Tuning a Minibinder Against Ribosome-Binding Factor A

The target is ribosome-binding factor A from Rhodovulum.

Target sequence: MENIAKAIEEVVRDRFADVRIVRVDVEEGQDHDGDQVFFVRVVFDSEIKDLDAAKLSGITRHLRSRLFDLGDERFPYTRFISQADFEGEAA

Starting binder sequence: SPEVVRLVKRQIRSLKGQAEDLGFDEFFHRAQNLEKFIEKNRKPLDEASGSGDLLEEFLLLLEALAAVYFSAAARNPDFRRRNQ

Predicted complex (target, then binder):
Amino acid sequence: MENIAKAIEEVVRDRFADVRIVRVDVEEGQDHDGDQVFFVRVVFDSEIKDLDAAKLSGITRHLRSRLFDLGDERFPYTRFISQADFEGEAA
Amino acid sequence: SPEVVRLVKRQIRSLKGQAEDLGFDEFFHRAQNLEKFIEKNRKPLDEASGSGDLLEEFLLLLEALAAVYFSAAARNPDFRRRNQ
């Protein structure tokens, strides 16, 4: 799990190198169909308009490729939350 | 192929979640409707989808479509109001 979480964070930070990524949280779990998956939460400190739309929509493809190289076929559901929203909801 | 349909559904759900968090309501509602359509029509879709030979190309097209919606939504002042 630690090696997988680090690999996921590495892909995210590489794809969004022009964005301040505050943290990348990775959890194991099940989706609505009961399949084993990853839930990836990316907290960023930028405006939403500064996120590259194609990098957003393509991130799971890059994550799946890296995970496949590690022998893991679990789907990485990936969500992006601004730091302001993350702190507001945590408070 | 059930596996093909399952992967498409997962991708739609992931993009829907991104749209939900970022306030991209137009794409969110379209993705939600598509998800419901897939669930209602699972058996014929499983039978109609092949071995997945074109699956990768379909997923790339889905990514491109989502990117168009995301880019347009990010420029909408009313839309961004929910995220600020």
């Amino acid at each position: 799990m630690e090696n997988i979480a680090k690999a996921i964070e590495e892909v995210v930070r590489d794809r969004f190198a022009d964005v301040r990524i505050v943290r990348v949280d990775v959890e194991e779990g099940q989706d609505h169909d009961g399949d084993q998956v990853f839930f990836v939460r990316v907290v960023f400190d930028s405006e939403i308009k500064d996120l590259d739309a194609a990098k957003l929509s393509g991130i799971t493809r890059h994550l799946r490729s890296r995970l496949f190289d590690l022998g893991d076929e679990r789907f990485p559901y990936t969500r992006f939350i601004s730091q302001a929203d993350f702190e507001g909801e945590a408070a | 192929s059930p596996e093909v349909v399952r992967l498409v559904k997962r991708q739609i759900r992931s993009l829907k979640g991104q749209a939900e968090d970022l306030g991209f309501d137009e794409f969110f509602h379209r993705a939600q409707n598509l998800e419901k359509f897939i669930e209602k029509n699972r058996k014929p879709l499983d039978e109609a989808s092949g071995s997945g030979d074109l699956l990768e190309e379909f997923l790339l097209l889905l990514e491109a479509l989502a990117a168009v919606y995301f880019s347009a939504a990010a420029r909408n002042p009313d839309f961004r109001r929910r995220n600020q």

All structures and binding effects described here are computer predictions, not measurements.

Q: In trial 1, what do L7A and Q11G do to the starting binder?

A: Predicted affinity is about unchanged, so the starting design remains the reference. Both substitutions shorten side chains on the binder's first helix, removing Leu7's contacts with target Arg64 and Phe75 and Gln11's hydrogen bond to target Thr60. These contacts appear dispensable.

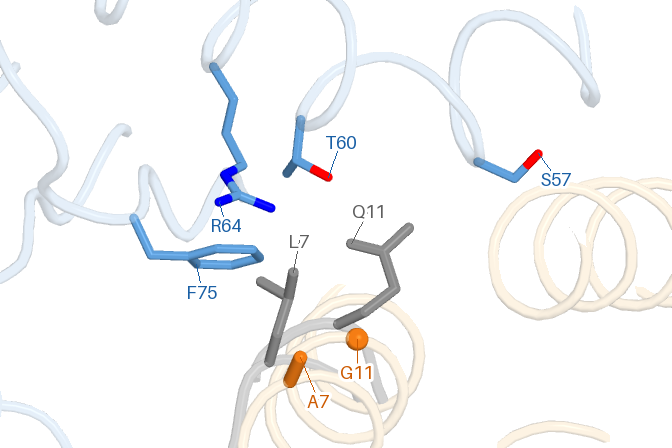
Q11G and L7A near target Thr60, Arg64 and Phe75, with old side chains gray, new ones orange and target residues blue. Dashes in these pictures mark polar contacts in a single prediction; a bond that most other predictions lack is treated as absent in the text.

Q: How do K9E and L22M fare in trial 2?

A: The design ranks lower. Binder Lys9 pairs with target Asp33, whereas glutamate puts two negative charges together. Binder Leu22 nestles among target Phe44, Ile48, Leu51, Leu56 and Phe80, and methionine loses Phe44 and Leu51. Either change could be responsible.

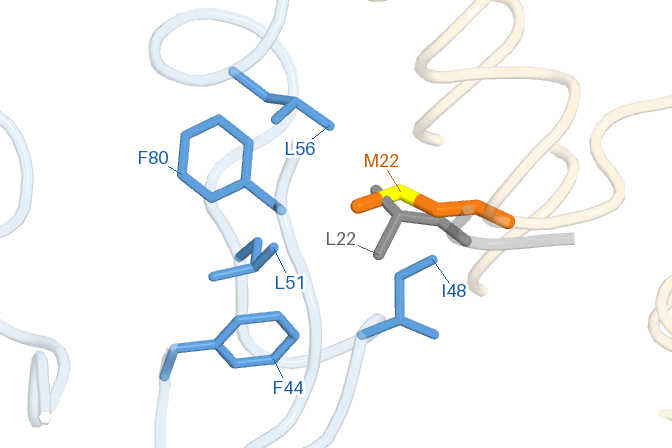
L22M with target Phe44, Ile48, Leu51, Leu56 and Phe80.

Q: What follows from L22A and F70M in trial 3?

A: Predicted affinity decreases sharply. Binder Ala22 only grazes target Ile48, leaving the hydrophobic patch largely unfilled. On the binder's third helix, Met70 keeps Phe70's contact with target Ser57 but loses Leu56. Reduced nonpolar burial is the likely cost.

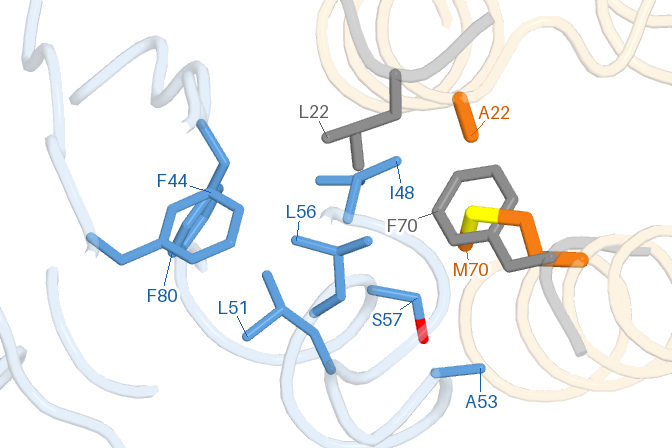
L22A and F70M with target Phe44, Ile48, Leu51, Leu56, Ser57 and Phe80.

Q: Trial 4 introduces S14N and A74I. What happens?

A: The design is superior by the score and becomes the reference. Binder Asn14 keeps serine's contacts with target Phe75 and Tyr77 and its hydrogen bond to the Thr78 backbone, while also reaching Thr60. Binder Ala74 only brushes target Lys49, but isoleucine lies against Ile48, Lys49, Leu51 and Ala53. Both plausibly fill spare room, though their contributions cannot be separated.

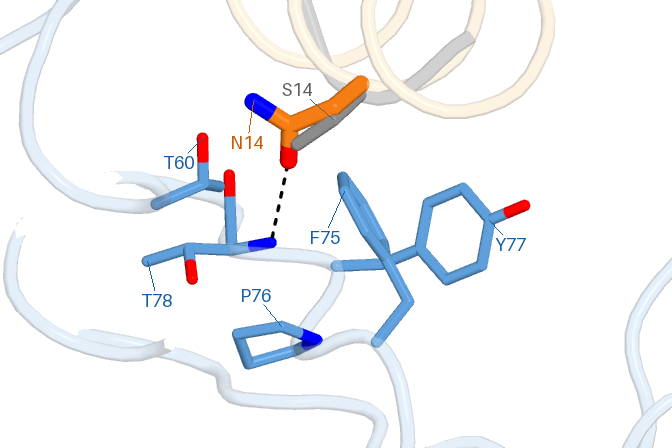
S14N with target Thr60, Phe75, Tyr77 and Thr78.

Q: Do R6K and A67E matter in trial 5?

A: The rank hardly moves, and the reference stays. Binder Lys6 preserves arginine's salt bridge to target Asp35, and binder Glu67 rests against target Ala53 and Ala54, as alanine does.

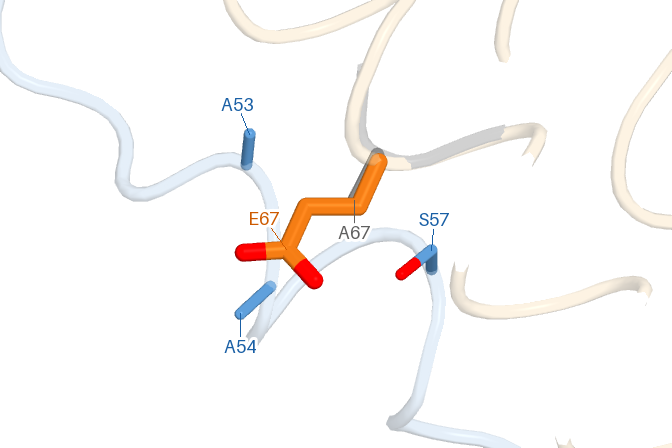
A67E with target Ala53, Ala54 and Ser57.

Q: Where do E20K and F70Q leave the design in trial 6?

A: It ranks far lower. Reversing the charge at binder position 20 removes a salt bridge to target Arg79. Binder Gln70 still touches target Ala53 and Leu56 and hydrogen-bonds to Ser57, but a polar amide may be a poor replacement for an aromatic ring here.

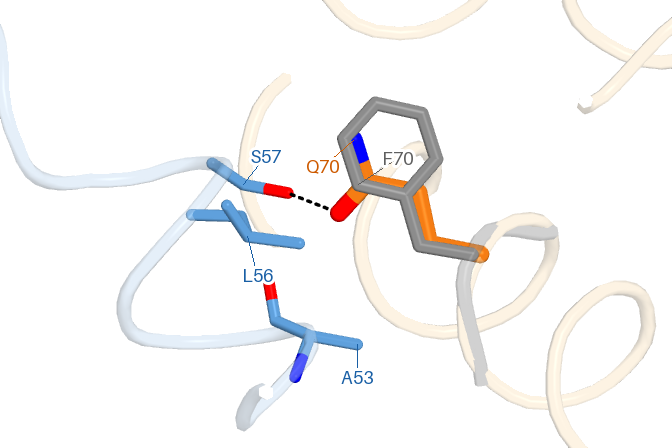
F70Q with target Ala53, Leu56 and Ser57.

Q: What is the effect of D21S and R82N in trial 7?

A: The pair is computed to be neutral and is not kept. Binder Ser21 trades aspartate's salt bridge with target Arg79 for a hydrogen bond to the Phe80 backbone. In the binder's tail, Asn82 gives up arginine's pairing with target Asp85. Neither bridge seems essential.

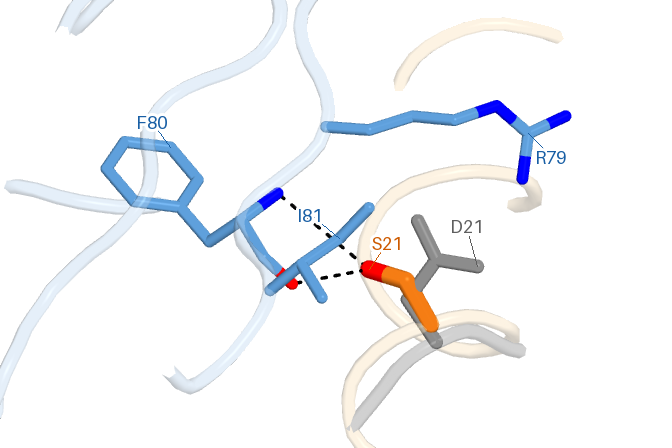
D21S with target Arg79, Phe80 and Ile81.

Q: How does trial 8, with G17D and L22V, compare?

A: It is markedly inferior by the score. Binder Asp17 retains glycine's backbone hydrogen bond to target Arg79 and adds contact with that residue. Binder Val22, however, reaches only Ile48 of leucine's five target partners. Valine is probably too short, although Asp17 may share the blame.

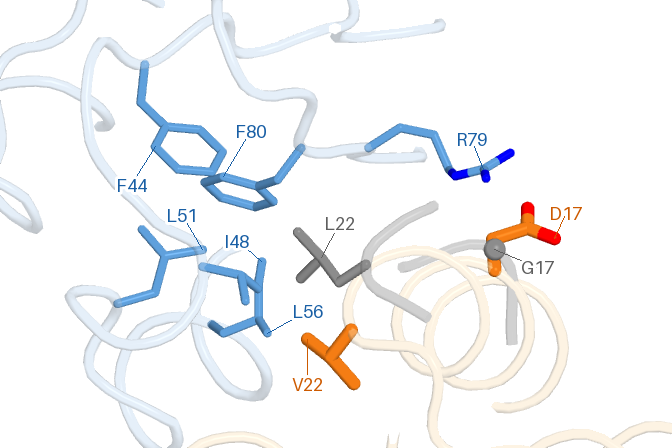
L22V and G17D with target Phe44, Ile48, Leu51, Leu56, Arg79 and Phe80.

Q: What comes of L7E and A67E in trial 9?

A: Predicted affinity holds level, leaving the reference in place. Binder Glu7 replaces leucine's packing against target Arg64 and Phe75 with a salt bridge to Arg64. Binder Glu67 again sits by target Ala53 and Ala54. Both positions appear tolerant.

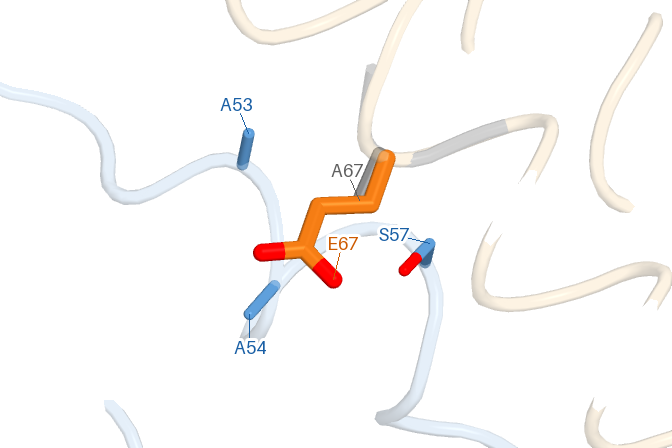
A67E with target Ala53, Ala54 and Ser57.

Q: And R10K with D21H in trial 10?

A: The design ranks alongside the reference without replacing it. Like arginine, binder Lys10 bridges to target Asp31 and Asp35 and lies against Phe75 and Tyr77. Binder His21 touches target Arg79 without a salt bridge, further evidence that this position needs no negative charge.

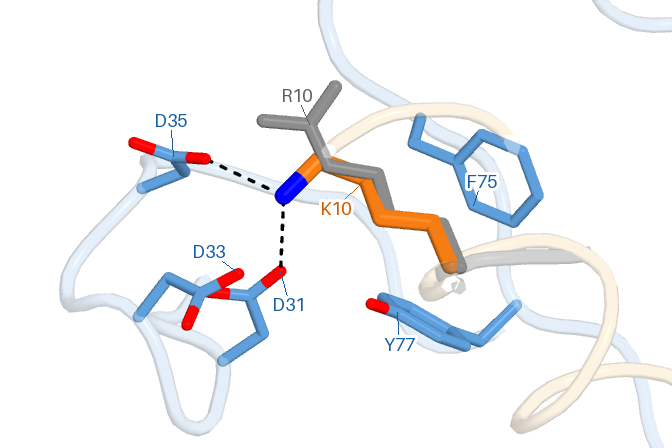
R10K with target Asp31, Asp35, Phe75 and Tyr77.

Q: What do R13H and I74M bring in trial 11?

A: The score shows no real difference, and neither is retained. Binder His13 exchanges arginine's contacts with target His32 and Asp33 for one with Tyr77. Binder Met74 loses target Ile48 but still covers Lys49, Leu51 and Ala53, suggesting that another sizable nonpolar residue can serve.

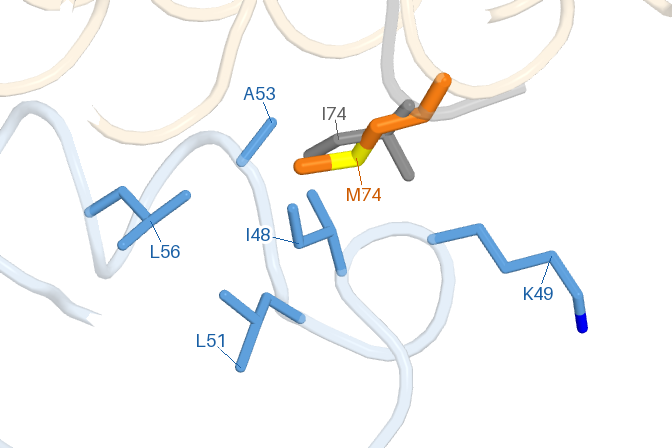
I74M with target Ile48, Lys49, Leu51 and Ala53.

Q: Trial 12 combines L15A and E63K. With what result?

A: The combination is computed to be strongly unfavorable. Binder Ala15 cannot reach target Ser57 as leucine does. On the third helix, binder Glu63 forms a salt bridge with target Arg61, whereas lysine brings a like charge close to it. Lost packing and repulsion may both contribute.

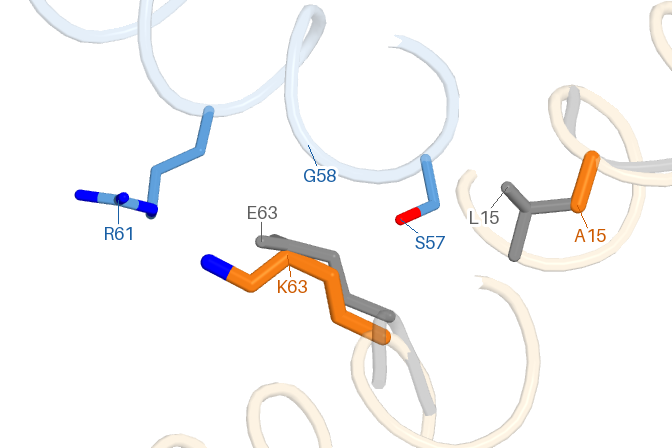
E63K and L15A with target Ser57, Gly58 and Arg61.

Q: How do N14E and E63D perform in trial 13?

A: Predicted affinity decreases steeply. Binder Glu14 keeps asparagine's contacts, and binder Asp63 keeps the bridge to target Arg61, though it packs against neither that residue nor Gly58. The contacts do not readily explain so large a drop. Burying a charge beside target Phe75 and Tyr77 is one possible cost.

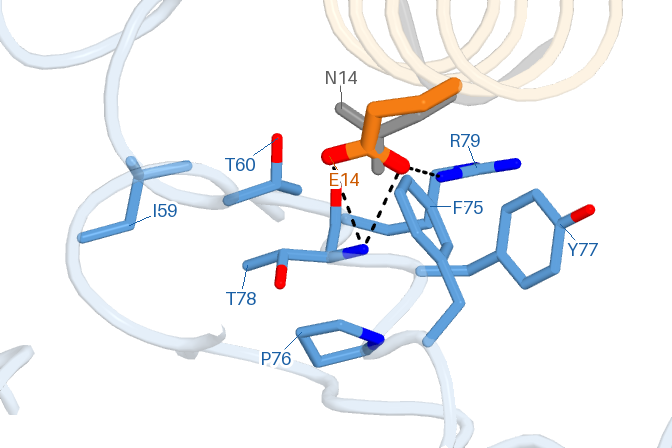
N14E with target Thr60, Phe75, Tyr77 and Thr78.

Q: What about R13L and L22E in trial 14?

A: This design is inferior by the score. Binder Leu13 still touches target His32 but cannot pair with Asp33. Binder Glu22 keeps only Ile48 from the target's hydrophobic patch and approaches the negative Asp85. Since trial 11 tolerates losing the same Asp33 bridge, position 22 is the likelier cause.

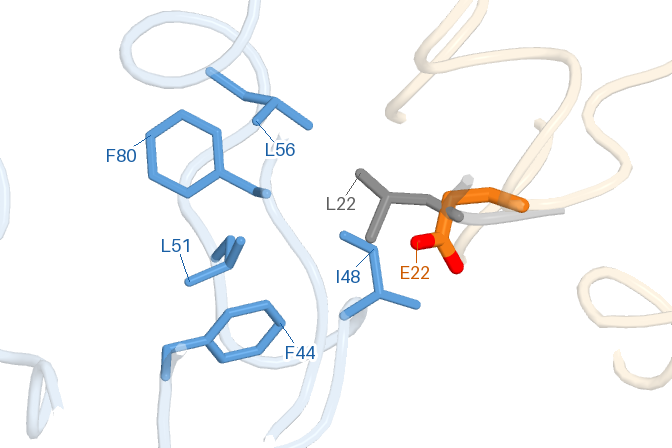
L22E with target Phe44, Ile48, Leu51, Leu56 and Phe80.

Q: What happens with Q11D and F24Y in trial 15?

A: The design ranks much lower. Binder Asp11 maintains the hydrogen bond to target Thr60, but introduces a charge. In the loop after the first helix, binder Tyr24 loses phenylalanine's hold on target Ile48, and binder Leu22 and Ile74 each lose a hydrophobic partner too. Disturbed packing may explain the decline.

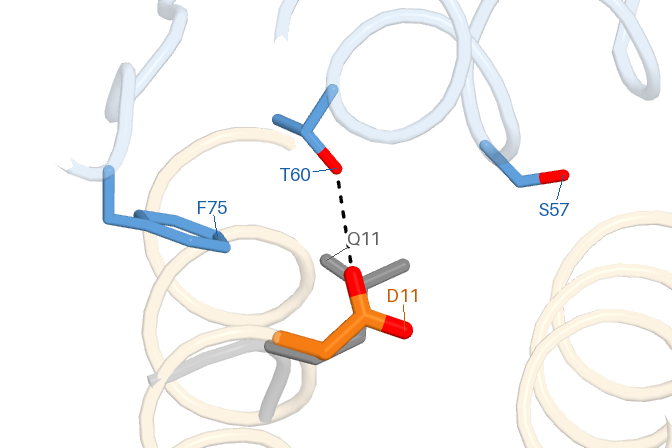
Q11D with target Ser57, Thr60 and Phe75.

Q: How does trial 16 turn out with R10F and F24L?

A: The pair is computed to be unfavorable. Binder Phe10 touches target Asp35, Val37 and Phe75, but loses both of arginine's salt bridges and the Tyr77 contact. Binder Leu24 misses target Ile48, while binder Leu22 slips off Phe44 and Leu51. As in trial 15, replacing Phe24 accompanies looser packing.

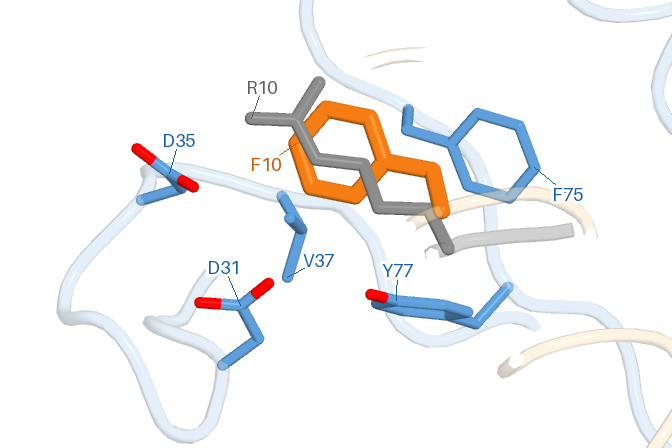
R10F with target Asp31, Asp35, Val37, Phe75 and Tyr77.

Q: What do R10Q and F79L do in trial 17?

A: Predicted affinity increases, and this design becomes the reference. Binder Gln10 gives up arginine's salt bridges, hydrogen-bonds to target Asp31 and stays against Phe75 and Tyr77, so a positive charge seems unnecessary here. Binder position 79 has no lasting target contact with either residue. The contacts leave the gain unexplained, and either substitution could account for it.

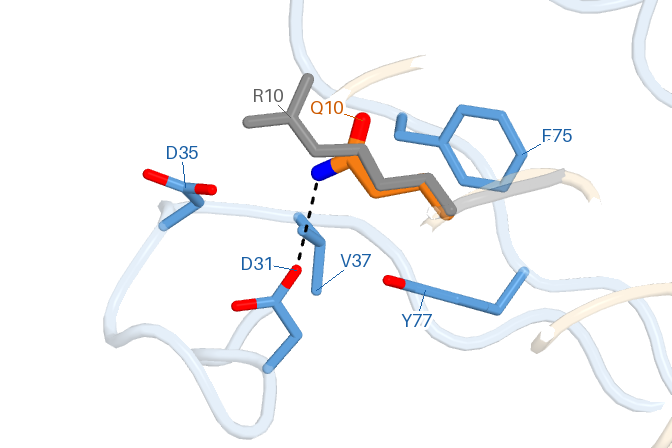
R10Q with target Asp31, Asp35, Phe75 and Tyr77.

The best design carries R10Q, S14N, A74I and F79L. It ranks far higher than the start, and its interface is predicted with confidence.

Final binder sequence: SPEVVRLVKQQIRNLKGQAEDLGFDEFFHRAQNLEKFIEKNRKPLDEASGSGDLLEEFLLLLEALAAVYFSAAIRNPDLRRRNQ

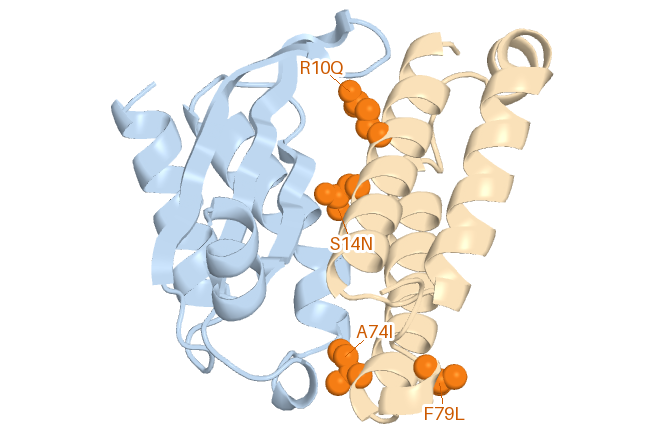
The final complex, with the target pale blue, the binder pale orange and side chains that differ from the start as orange spheres.

What does this target want? Every trial pairs two substitutions, so preferences at single positions are inferences. The predictions favor nonpolar cover over target Phe44, Ile48, Leu51, Ala53 and Leu56, supplied by binder Leu22, Phe24, Phe70 and isoleucine or methionine at 74. Beside target Phe75 and Tyr77, they favor neutral amides at binder positions 10 and 14, hydrogen-bonding to target Asp31 and the Thr78 backbone. They also support keeping binder Leu15 against target Ser57, and binder Glu63, Glu20 and Lys9 opposite target Arg61, Arg79 and Asp33, respectively. Binder positions 6, 7, 21, 67 and 82 appear more forgiving.

The predictions argue against shrinking or charging binder position 22, replacing Phe24 or Phe70, adding an acid at 11 or 14, shortening Glu63, and placing like charges face to face across the interface.